# Mutations in a minibinder designed against an archaeal orotate phosphoribosyltransferase

The site studied here, on the orotate phosphoribosyltransferase of a Nitrososphaerota archaeon, posed a problem of mixed chemistry. Nonpolar side chains from strands, helices and loops lay alongside carboxylates and accessible backbone groups. A binder had to cover the greasy parts without leaving the polar groups buried and unpaired. All structures and binding effects described below were computed, and experiments would be needed to confirm them.

Target sequence: MIIDNGVFSLISNDKLNNLVNALIECQSFKFGNYTLSSGKTSSYYLDLRLIQSYPKYHKIILESYIDLIKNLGMDSFDYVCGIATAGLIYSVPIANSLNKPHVYIRKSKKGYGRERNLEGNLKNNSKVLLIDDVFTSGSSLIDGFNIIHDSGSKVSNSLVLIDRLETSHSIFDSINMKLLSVTNIVDIANILHSKSIIDDNQKNLVLANIID

Starting minibinder, 65 residues: MKFKLSLVKAMANGYQLIITTEDETYYYFVYEIKGKYHLEKITVNKEGFIESKTFRKLTDEEIEE

Backbone model:
């Protein structure tokens, strides 16, 4: 956690700029007209899977996750758990770097039982930190929470790189889970705008789906 | 909780509201996006660890003046 010019922040301006540069250089952020898997439209596309092919930028992103996890507290969890598939790109190397055991939630398919979607050895009554790349609807995180709870363990926190700010965190109230993010679409859009990568109209379009 | 409009405008221009209780410290940020104010709240416990980070739009009823 950083005090900069007397202002507290979770991520320094330099680190946030490096993160946004990684998104640009890896083509993980694109402005345009997209239909998301949910069927909703968006003026931008995020594909954080592409970052794994760029070791320099993959390391920068991993360091930003790890910094936030240290601010959450290393004793707040026993296991790191990734949401397949994009979440694994980050959760596996995070767990390895922190010397924490890892399990993961397999992508669910119609007809499969929920119990078969947990991969790895998870001890009963463990504290599990869920990791994904982007928060959009939250359905994968809720499914991951339920799978961990059904196995006899607990999830108090989930963590993503980017919160799209399209879905209220209140969806987690009934399961008593908190979501943390390294950054959000507002911070990203502001930096893209300051770099003249998007203009005022494009910034308004990027931010059009932010929750009311 | 209700906020004075003058305070909301100050926070949107870089003023950070900090409220410290016996157990927790709250860091508030405001962003003006498309003519509407949004509140970010970061909660830190007395051991210095993050408890939560939330973001939502301030309603007109939450802004006094």
């Amino acid at each position: 956690m950083i005090i900069d010019n007397g202002v507290f922040s979770l991520i320094s301006n330099d680190k946030l700029n490096n993160l946004v540069n990684a998104l640009i250089e890896c083509q993980s952020f694109k402005f345009g007209n997209y239909t998301l898997s949910s069927g909703k439209t968006s003026s931008y596309y995020l594909d954080l899977r592409l970052i794994q092919s760029y070791p320099k930028y993959h390391k920068i992103i991993l360091e930003s996750y790890i910094d936030l996890i240290k601010n959450l507290g290393m004793d707040s969890f026993d296991y790191v758990c990734g949401i397949a598939t994009a979440g694994l790109i980050y959760s596996v190397p995070i767990a390895n770097s922190l010397n924490k055991p890892h399990v993961y939630i397999r992508k669910s398919k119609k007809g499969y039982g929920r119990e078969r979607n947990l991969e790895g050895n998870l001890k009963n009554n463990s504290k599990v930190l869920l990791i994904d790349d982007v928060f959009t609807s939250g359905s994968s995180l809720i499914d991951g929470f339920n799978i961990i709870h059904d196995s006899g363990s607990k999830v108090s926190n989930s963590l993503v790189l980017i919160d799209r700010l399209e879905t209220s965190h209140s969806i987690f109230d009934s399961i008593n889970m908190k979501l943390l993010s390294v950054t959000n679409i507002v911070d990203i859009a502001n930096i893209l705008h300051s770099k003249s990568i998007i203009d005022d109209n494009q910034k308004n379009l990027v931010l059009a789906n932010i929750i009311d | 909780m209700k906020f004075k409009l003058s305070l909301v405008k100050a926070m949107a221009n870089g003023y950070q509201l900090i409220i410290t209780t016996e157990d927790e410290t709250y860091y508030y940020f405001v962003y003006e996006i498309k003519g509407k104010y949004h509140l970010e709240k970061i909660t830190v416990n007395k051991e210095g660890f993050i408890e939560s980070k939330t973001f939502r739009k301030l309603t007109d009823e939450e802004i006094e003046e």

The binder met the target through its strands and their connecting loops. Binder Gln16, Tyr27, Phe29 and Ile42 gathered around target Phe8, while binder Phe49 and Ile50 reached toward target Asn71, Leu72 and Gly73. Binder Ile33, Phe55 and Lys57 faced the target's C-terminal portion. Each mutant was made from, and compared with, the baseline, meaning the best design up to that point. All mutations were in the binder.

## Phe55Ala

Phe55Ala was predicted to be very harmful. In the binder's fourth strand, Phe55 had rested against target Leu165, and with alanine there the complex could not be modelled reliably. A methyl group probably covered too little of the leucine, and alanine also tends to favor helices over strands.

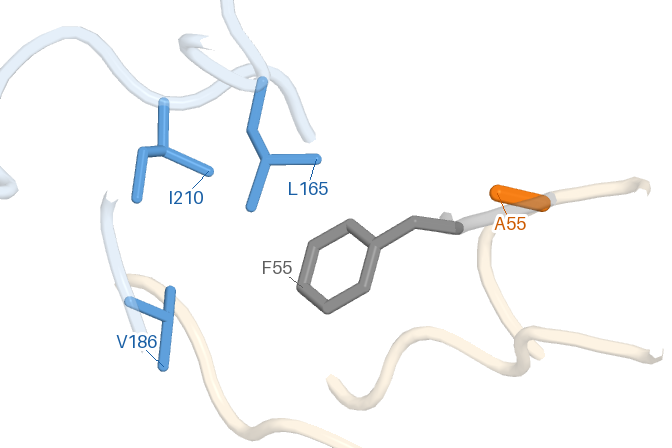
Phe55Ala beside target Leu165, Val186 and Ile210, with the old side chain in gray, the new one in orange and target residues in blue. Dashes in these pictures mark polar contacts in a single prediction; some don't hold up in repeat predictions, and the text doesn't count them.

## Ser52Val

Ser52Val was expected to reduce affinity sharply. Ser52, also in the fourth strand, had lain against target Lys178, whereas the mutant had no dependable binding arrangement. Valine usually suits a strand, so its extra bulk or lack of a hydroxyl may have mattered here, but the contacts did not settle the cause.

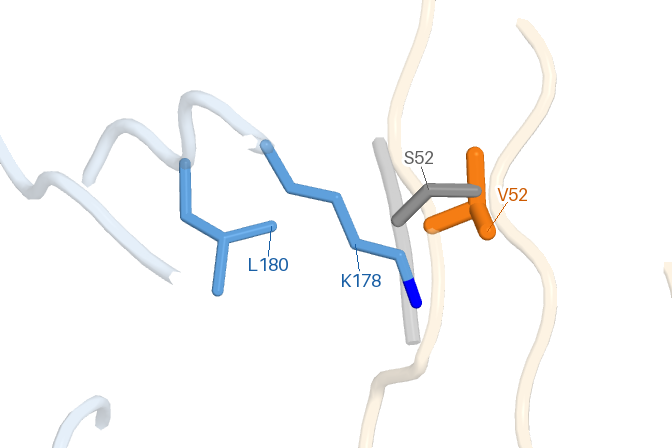
Ser52Val with target Lys178 and Leu180.

## Phe49Leu and Phe55Tyr

Together, Phe49Leu and Phe55Tyr were expected to hurt. Binder Phe49, in a loop, had covered target Leu72 and Gly73, but the smaller leucine retained only Gly73. Tyr55 kept target Leu165 and also reached Ile210. The lost loop packing may have outweighed that gain, although the hydroxyl of Tyr55 could also have been costly in nonpolar surroundings.

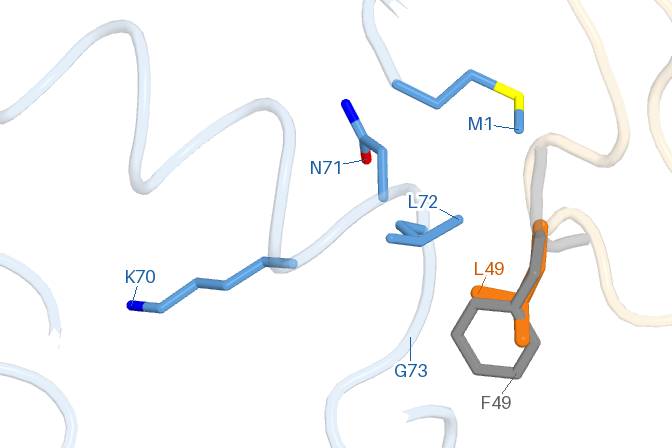
Phe49Leu with target Met1, Lys70, Asn71, Leu72 and Gly73.

## Lys34Tyr and Lys53Ser

The combination of Lys34Tyr and Lys53Ser was predicted to be severely harmful. Binder Lys34, in a loop, had hydrogen-bonded to the backbone of target Ala208. Binder Lys53, in the fourth strand, had leaned on target Leu10 and made hydrogen bonds with Ser181 and His169. No reliable complex emerged for the mutant. Serine lacks the reach of lysine and tyrosine lacks its charge, so either change could have been responsible.

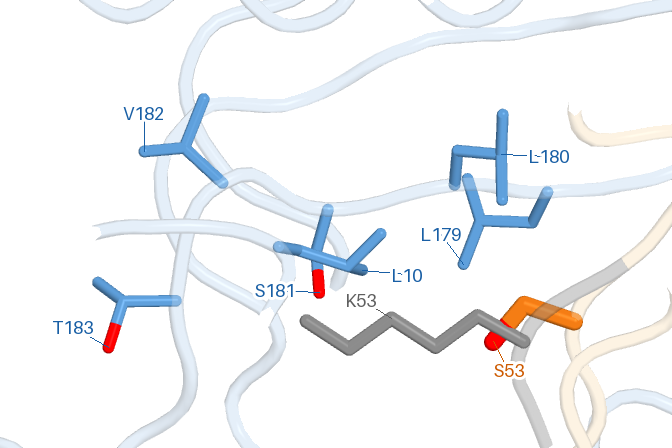
Lys53Ser with target Leu10 and the stretch from Leu179 to Thr183.

## Glu51Asp and Phe55Tyr

A large loss of affinity was expected when Glu51Asp accompanied Phe55Tyr. Binder Glu51 had only grazed target Lys178 and Phe55 had contacted Leu165, yet the mutant could not be placed on the target with confidence. Tyr55 had allowed a defined complex alongside Leu49, which cast some suspicion on aspartate, a poor strand former. Neither mutation was isolated, however.

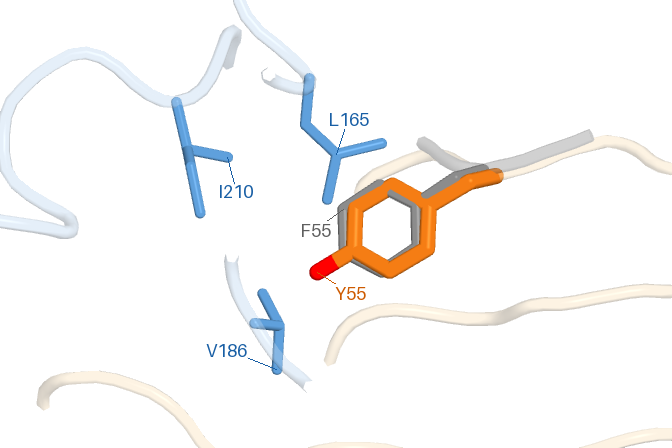
Phe55Tyr with target Leu165, Val186 and Ile210.

## Phe29Gln

Phe29Gln was predicted to be helpful. In the binder's second strand, Phe29 had pressed against target Phe8, while glutamine only brushed Val7 and Phe8. Elsewhere, binder Leu7 and Tyr15 gained packing with target Ile3, and Tyr15 also met Asn5. Binder Val44 lost target Met1, and Lys53 lost a hydrogen bond to Ser181. Removing a ring from the crowded surroundings of Phe8 may have let the target's N-terminal segment settle closer. This mutant became the baseline.

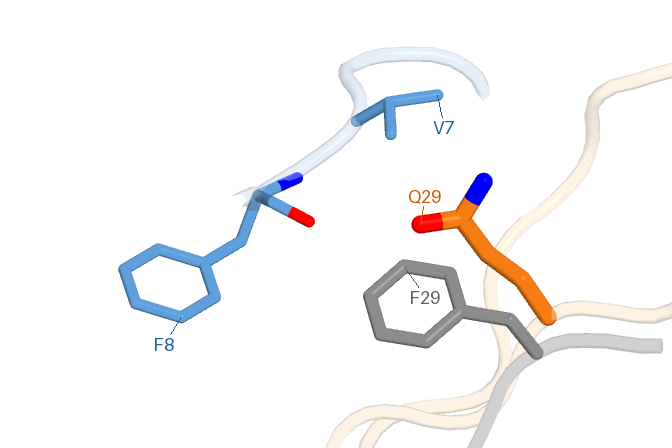
Phe29Gln with target Val7 and Phe8.

## Ile50Asp

Ile50Asp was expected to hurt badly. From its loop, binder Ile50 had nestled among target Phe8, Leu10, Asn71 and Leu180, with a main-chain hydrogen bond to Asn71. The aspartate mutant gave no trustworthy model of the complex. A carboxylate in this largely hydrophobic pocket would probably have had to shed water without finding a compensating charge.

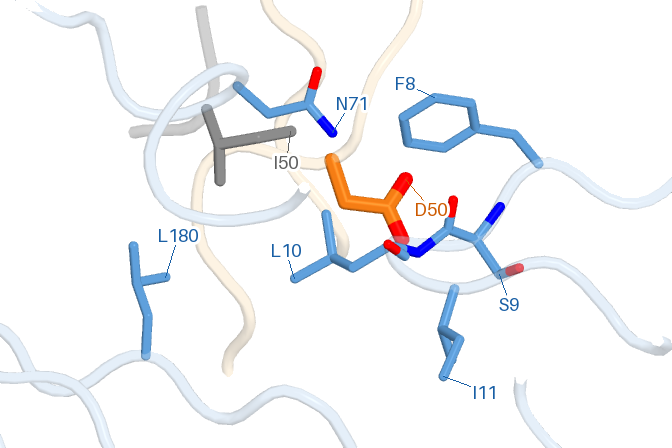
Ile50Asp, overlaid on the baseline complex, with target residues including Phe8, Leu10, Asn71 and Leu180.

## His38Tyr

His38Tyr was expected to enhance affinity. In the binder's third strand, His38 had scarcely reached target Ile210 and Ile211, whereas tyrosine packed against Ile210. Binder Lys36 and Lys57 also gained salt bridges to target Asp212, although Tyr15 lost Asn5. The larger ring plausibly steadied the target's C-terminal tail within reach of the lysines. Tyr38 joined Gln29 in the baseline.

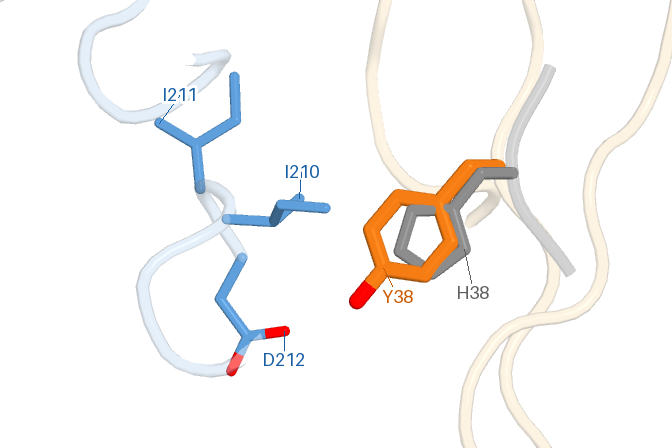
His38Tyr with target Ile210, Ile211 and Asp212.

## Ile33Ser and Phe55Leu

Pairing Ile33Ser with Phe55Leu was predicted to be highly harmful. Binder Ile33, in the second strand, had fitted against target Val186, Leu207 and Ile210, and Phe55 in this baseline touched both Leu165 and Val186. The mutant's position on the target was uncertain. Both changes withdrew nonpolar surface from the same patch, but their separate costs could not be read from this mutant.

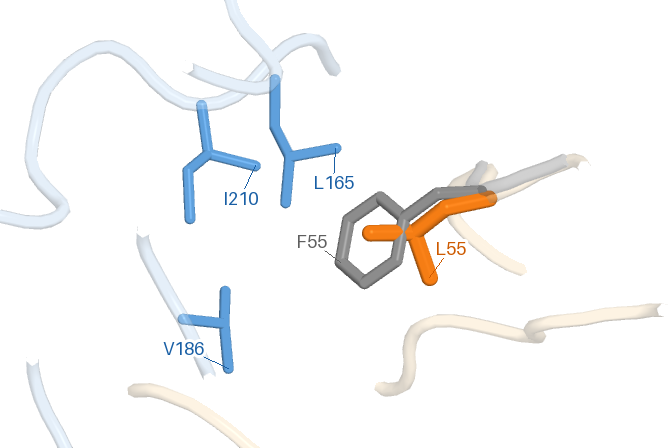
Phe55Leu, overlaid on the baseline complex, with target Leu165, Val186 and Ile210.

## Tyr31Trp

Tyr31Trp was expected to reduce affinity. Binder Tyr31, in the second strand, had combined packing against target Val186 with a hydrogen bond to Asp187. Tryptophan preserved the packing but lost the bond, which suggested that a polar partner for this carboxylate was worth more than a larger ring.

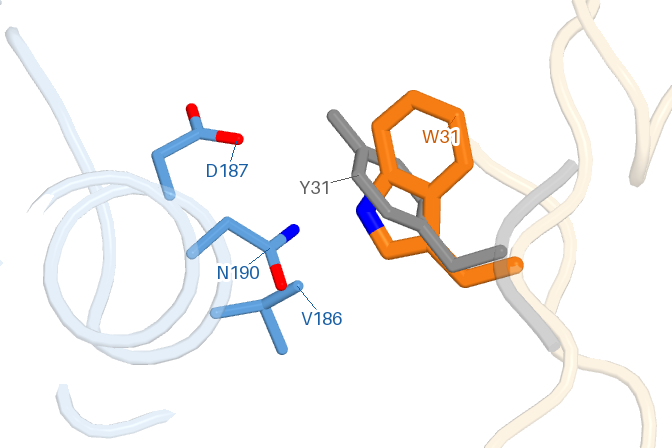
Tyr31Trp with target Val186, Asp187 and Asn190.

## Phe55Val

Phe55Val was predicted to be harmless, with no clear benefit. Valine kept target Leu165 but gave up Val186. Meanwhile, binder Tyr15 regained target Asn5, Tyr31 hydrogen-bonded to Asn184, and Lys53 bonded to the Ser181 backbone. These gains, or the strong strand preference of a β-branched residue, may have offset the smaller side chain. The baseline retained Phe55.

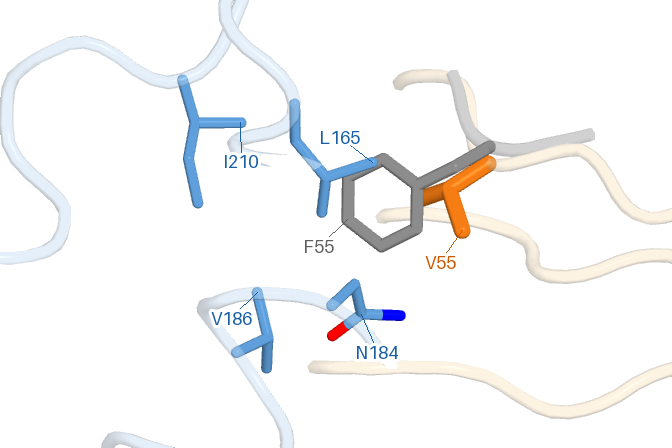
Phe55Val with target Leu165, Asn184, Val186 and Ile210.

## Lys57Ile

Lys57Ile was predicted to be harmful. Binder Lys57, in the fourth strand, had both touched target Asp212 and formed a salt bridge with it. Isoleucine maintained the contact but could not pair with the charge, probably leaving a nonpolar group against a carboxylate that preferred water or a cation.

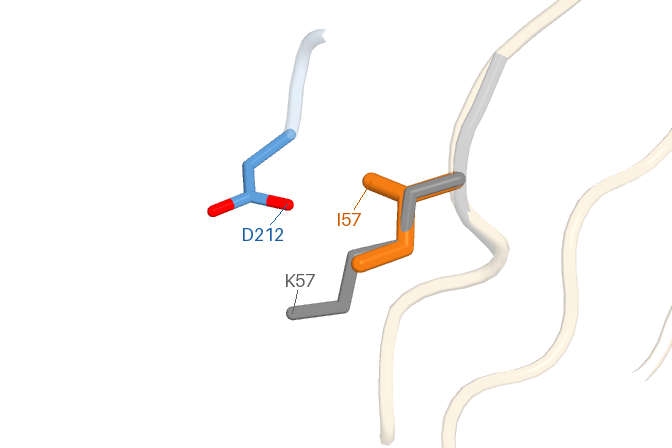
Lys57Ile with target Asp212.

## Ile42Ala

Ile42Ala was expected to hurt. In the binder's third strand, Ile42 had spanned target Phe8 and Leu10, but alanine reached only Phe8. The truncation probably left a gap in the hydrophobic packing over Leu10.

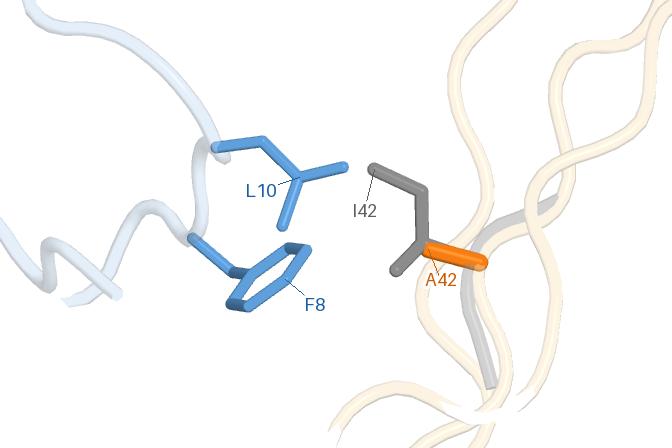
Ile42Ala with target Phe8 and Leu10.

## Phe55Leu

On its own, Phe55Leu was expected to reduce affinity greatly. Leucine held target Leu165 and lost Val186, while binder Lys57 lost its salt bridge to target Asp212 and Tyr15 regained Asn5. Valine had kept the same direct contact without penalty, so lost packing alone did not explain the result. Leucine's different branching and weaker strand preference may have contributed. The outcome also meant that the earlier double mutant could not be blamed specifically on Ile33Ser.

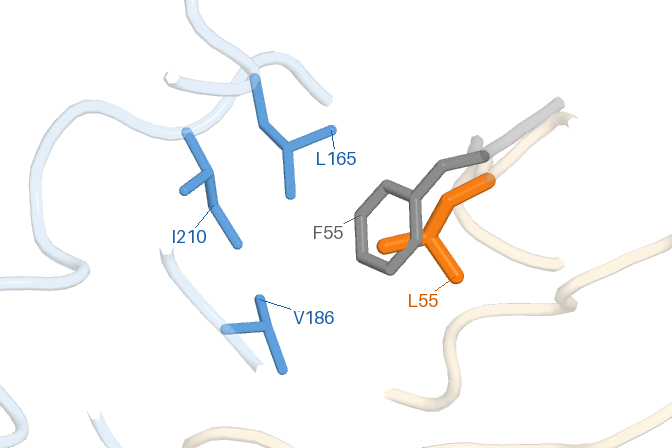
Phe55Leu with target Leu165, Val186 and Ile210.

## Phe55Lys

Phe55Lys was predicted to be strongly harmful. Where phenylalanine had covered target Leu165 and Val186, lysine left no well-defined complex. A flexible, charged side chain was presumably a poor match for this nonpolar surface.

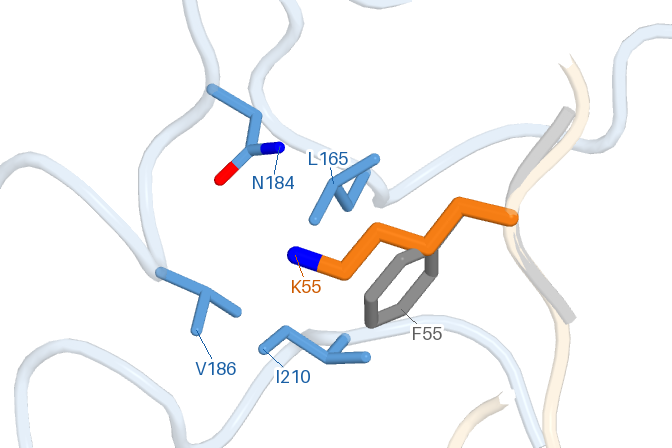
Phe55Lys, overlaid on the baseline complex, with target Leu165, Asn184, Val186 and Ile210.

## Gln16Arg

Gln16Arg was expected neither to help nor to hurt. Binder Gln16, in a loop, had lain against target Phe8 and hydrogen-bonded to its backbone. Arginine instead contacted Leu10, and the binder shifted on the target. Binder Tyr31 gained packing with target Asp187, Glu40 bonded to Asn184 and Lys53 bonded to the Ser181 backbone, while the salt bridge from Lys57 to Asp212 disappeared. Gains and losses apparently balanced, and Gln16 was kept.

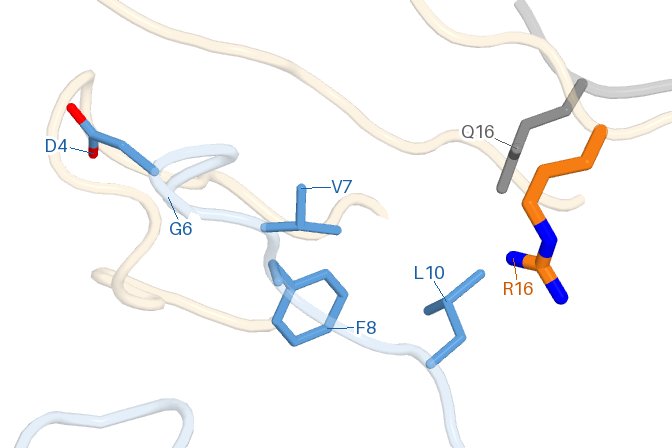
Gln16Arg with target Asp4, Gly6, Val7, Phe8 and Leu10.

## Gln16Phe

Gln16Phe was expected to hurt considerably. The ring spread over target Ile3, Asp4, Gly6 and Phe8, but the hydrogen bond to the Phe8 backbone was gone. Binder Lys53 again gained a bond to the target Ser181 backbone, and Lys57 again lost its salt bridge. Because arginine had tolerated the same losses, a likelier explanation was that the rigid ring crowded the target's N-terminal segment or shielded its polar groups from water.

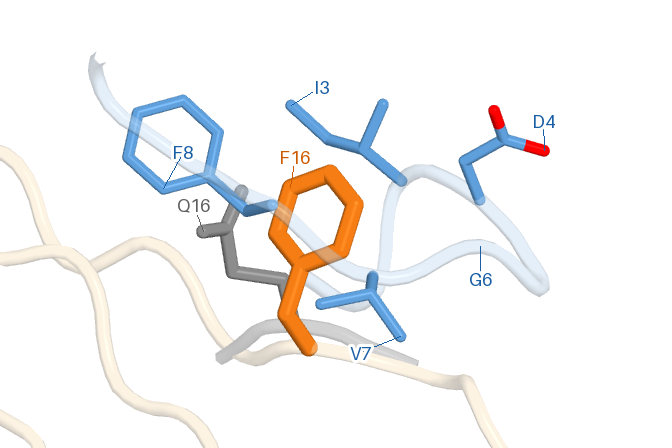
Gln16Phe with target Ile3, Asp4, Gly6, Val7 and Phe8.

## Ile18Thr and Tyr31Lys

Ile18Thr with Tyr31Lys was predicted to be helpful. Binder position 18, in the first strand, made no persistent target contact before or after mutation. Lys31 preserved the packing against target Val186 and replaced the hydrogen bond to Asp187 with a salt bridge. Binder Tyr38 gained a hydrogen bond to target Asp212 as Lys57 lost its salt bridge there. The new charge pair was a plausible source of the gain, but an indirect effect of Thr18 could not be excluded. Both mutations entered the baseline.

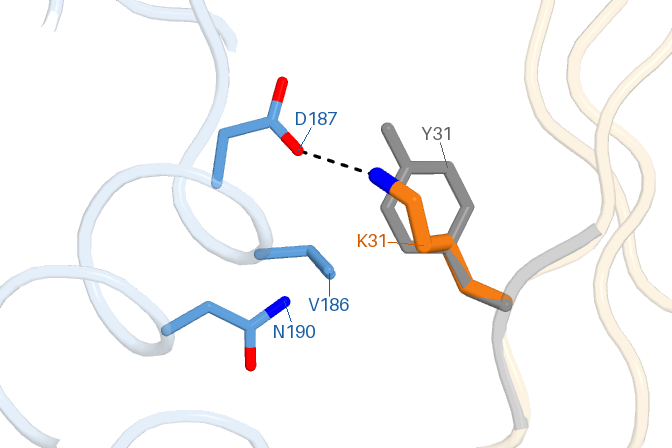
Tyr31Lys with target Val186, Asp187 and Asn190.

## The resulting design

The best design carried Ile18Thr, Phe29Gln, Tyr31Lys and His38Tyr. It was predicted to bind far better than the starting minibinder, and its interface was modelled with confidence.

Final sequence: MKFKLSLVKAMANGYQLTITTEDETYYYQVKEIKGKYYLEKITVNKEGFIESKTFRKLTDEEIEE

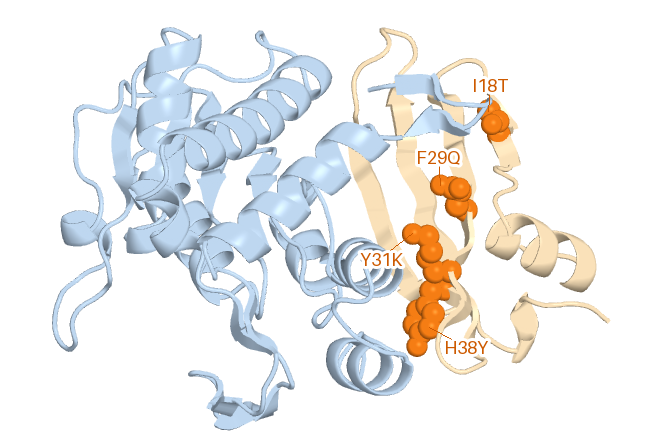
The whole final complex, with the target in pale blue, the binder in pale orange and side chains that differ from the start as orange spheres.

## What the predictions favored at this site

The predictions favored substantial nonpolar side chains over target Phe8, Leu10 and Leu180, supplied chiefly by binder Ile42 and Ile50. Shortening the former or charging the latter was unfavorable. More aromatic surface near target Phe8 was not automatically better, since glutamine outperformed phenylalanine at binder positions 16 and 29. Arginine was also tolerated at position 16.

On the patch formed by target Leu165, Val186, Leu207 and Ile210, the favored design used binder Ile33, Tyr38 and Phe55. Position 55 appeared to need a hydrophobic residue of suitable shape and strand preference, accepting phenylalanine or valine but not alanine, leucine or lysine. Binder Ser52 was better left unchanged than replaced by valine. Ile33, Lys34, Phe49, Glu51 and Lys53 also seemed prudent to keep, although they were changed only in double mutants.

The target's carboxylates favored hydrogen-bond donors and cations, with binder Lys31 facing Asp187 and binder Lys36, Tyr38 and Lys57 around Asp212. Binder Glu40 remained close to target Asp187, a possible repulsion that went untested. Overall, the predictions favored closely fitted hydrophobic side chains bordered by polar partners for the aspartates, and they disfavored charges on the nonpolar patches or greasy bulk in place of those partners.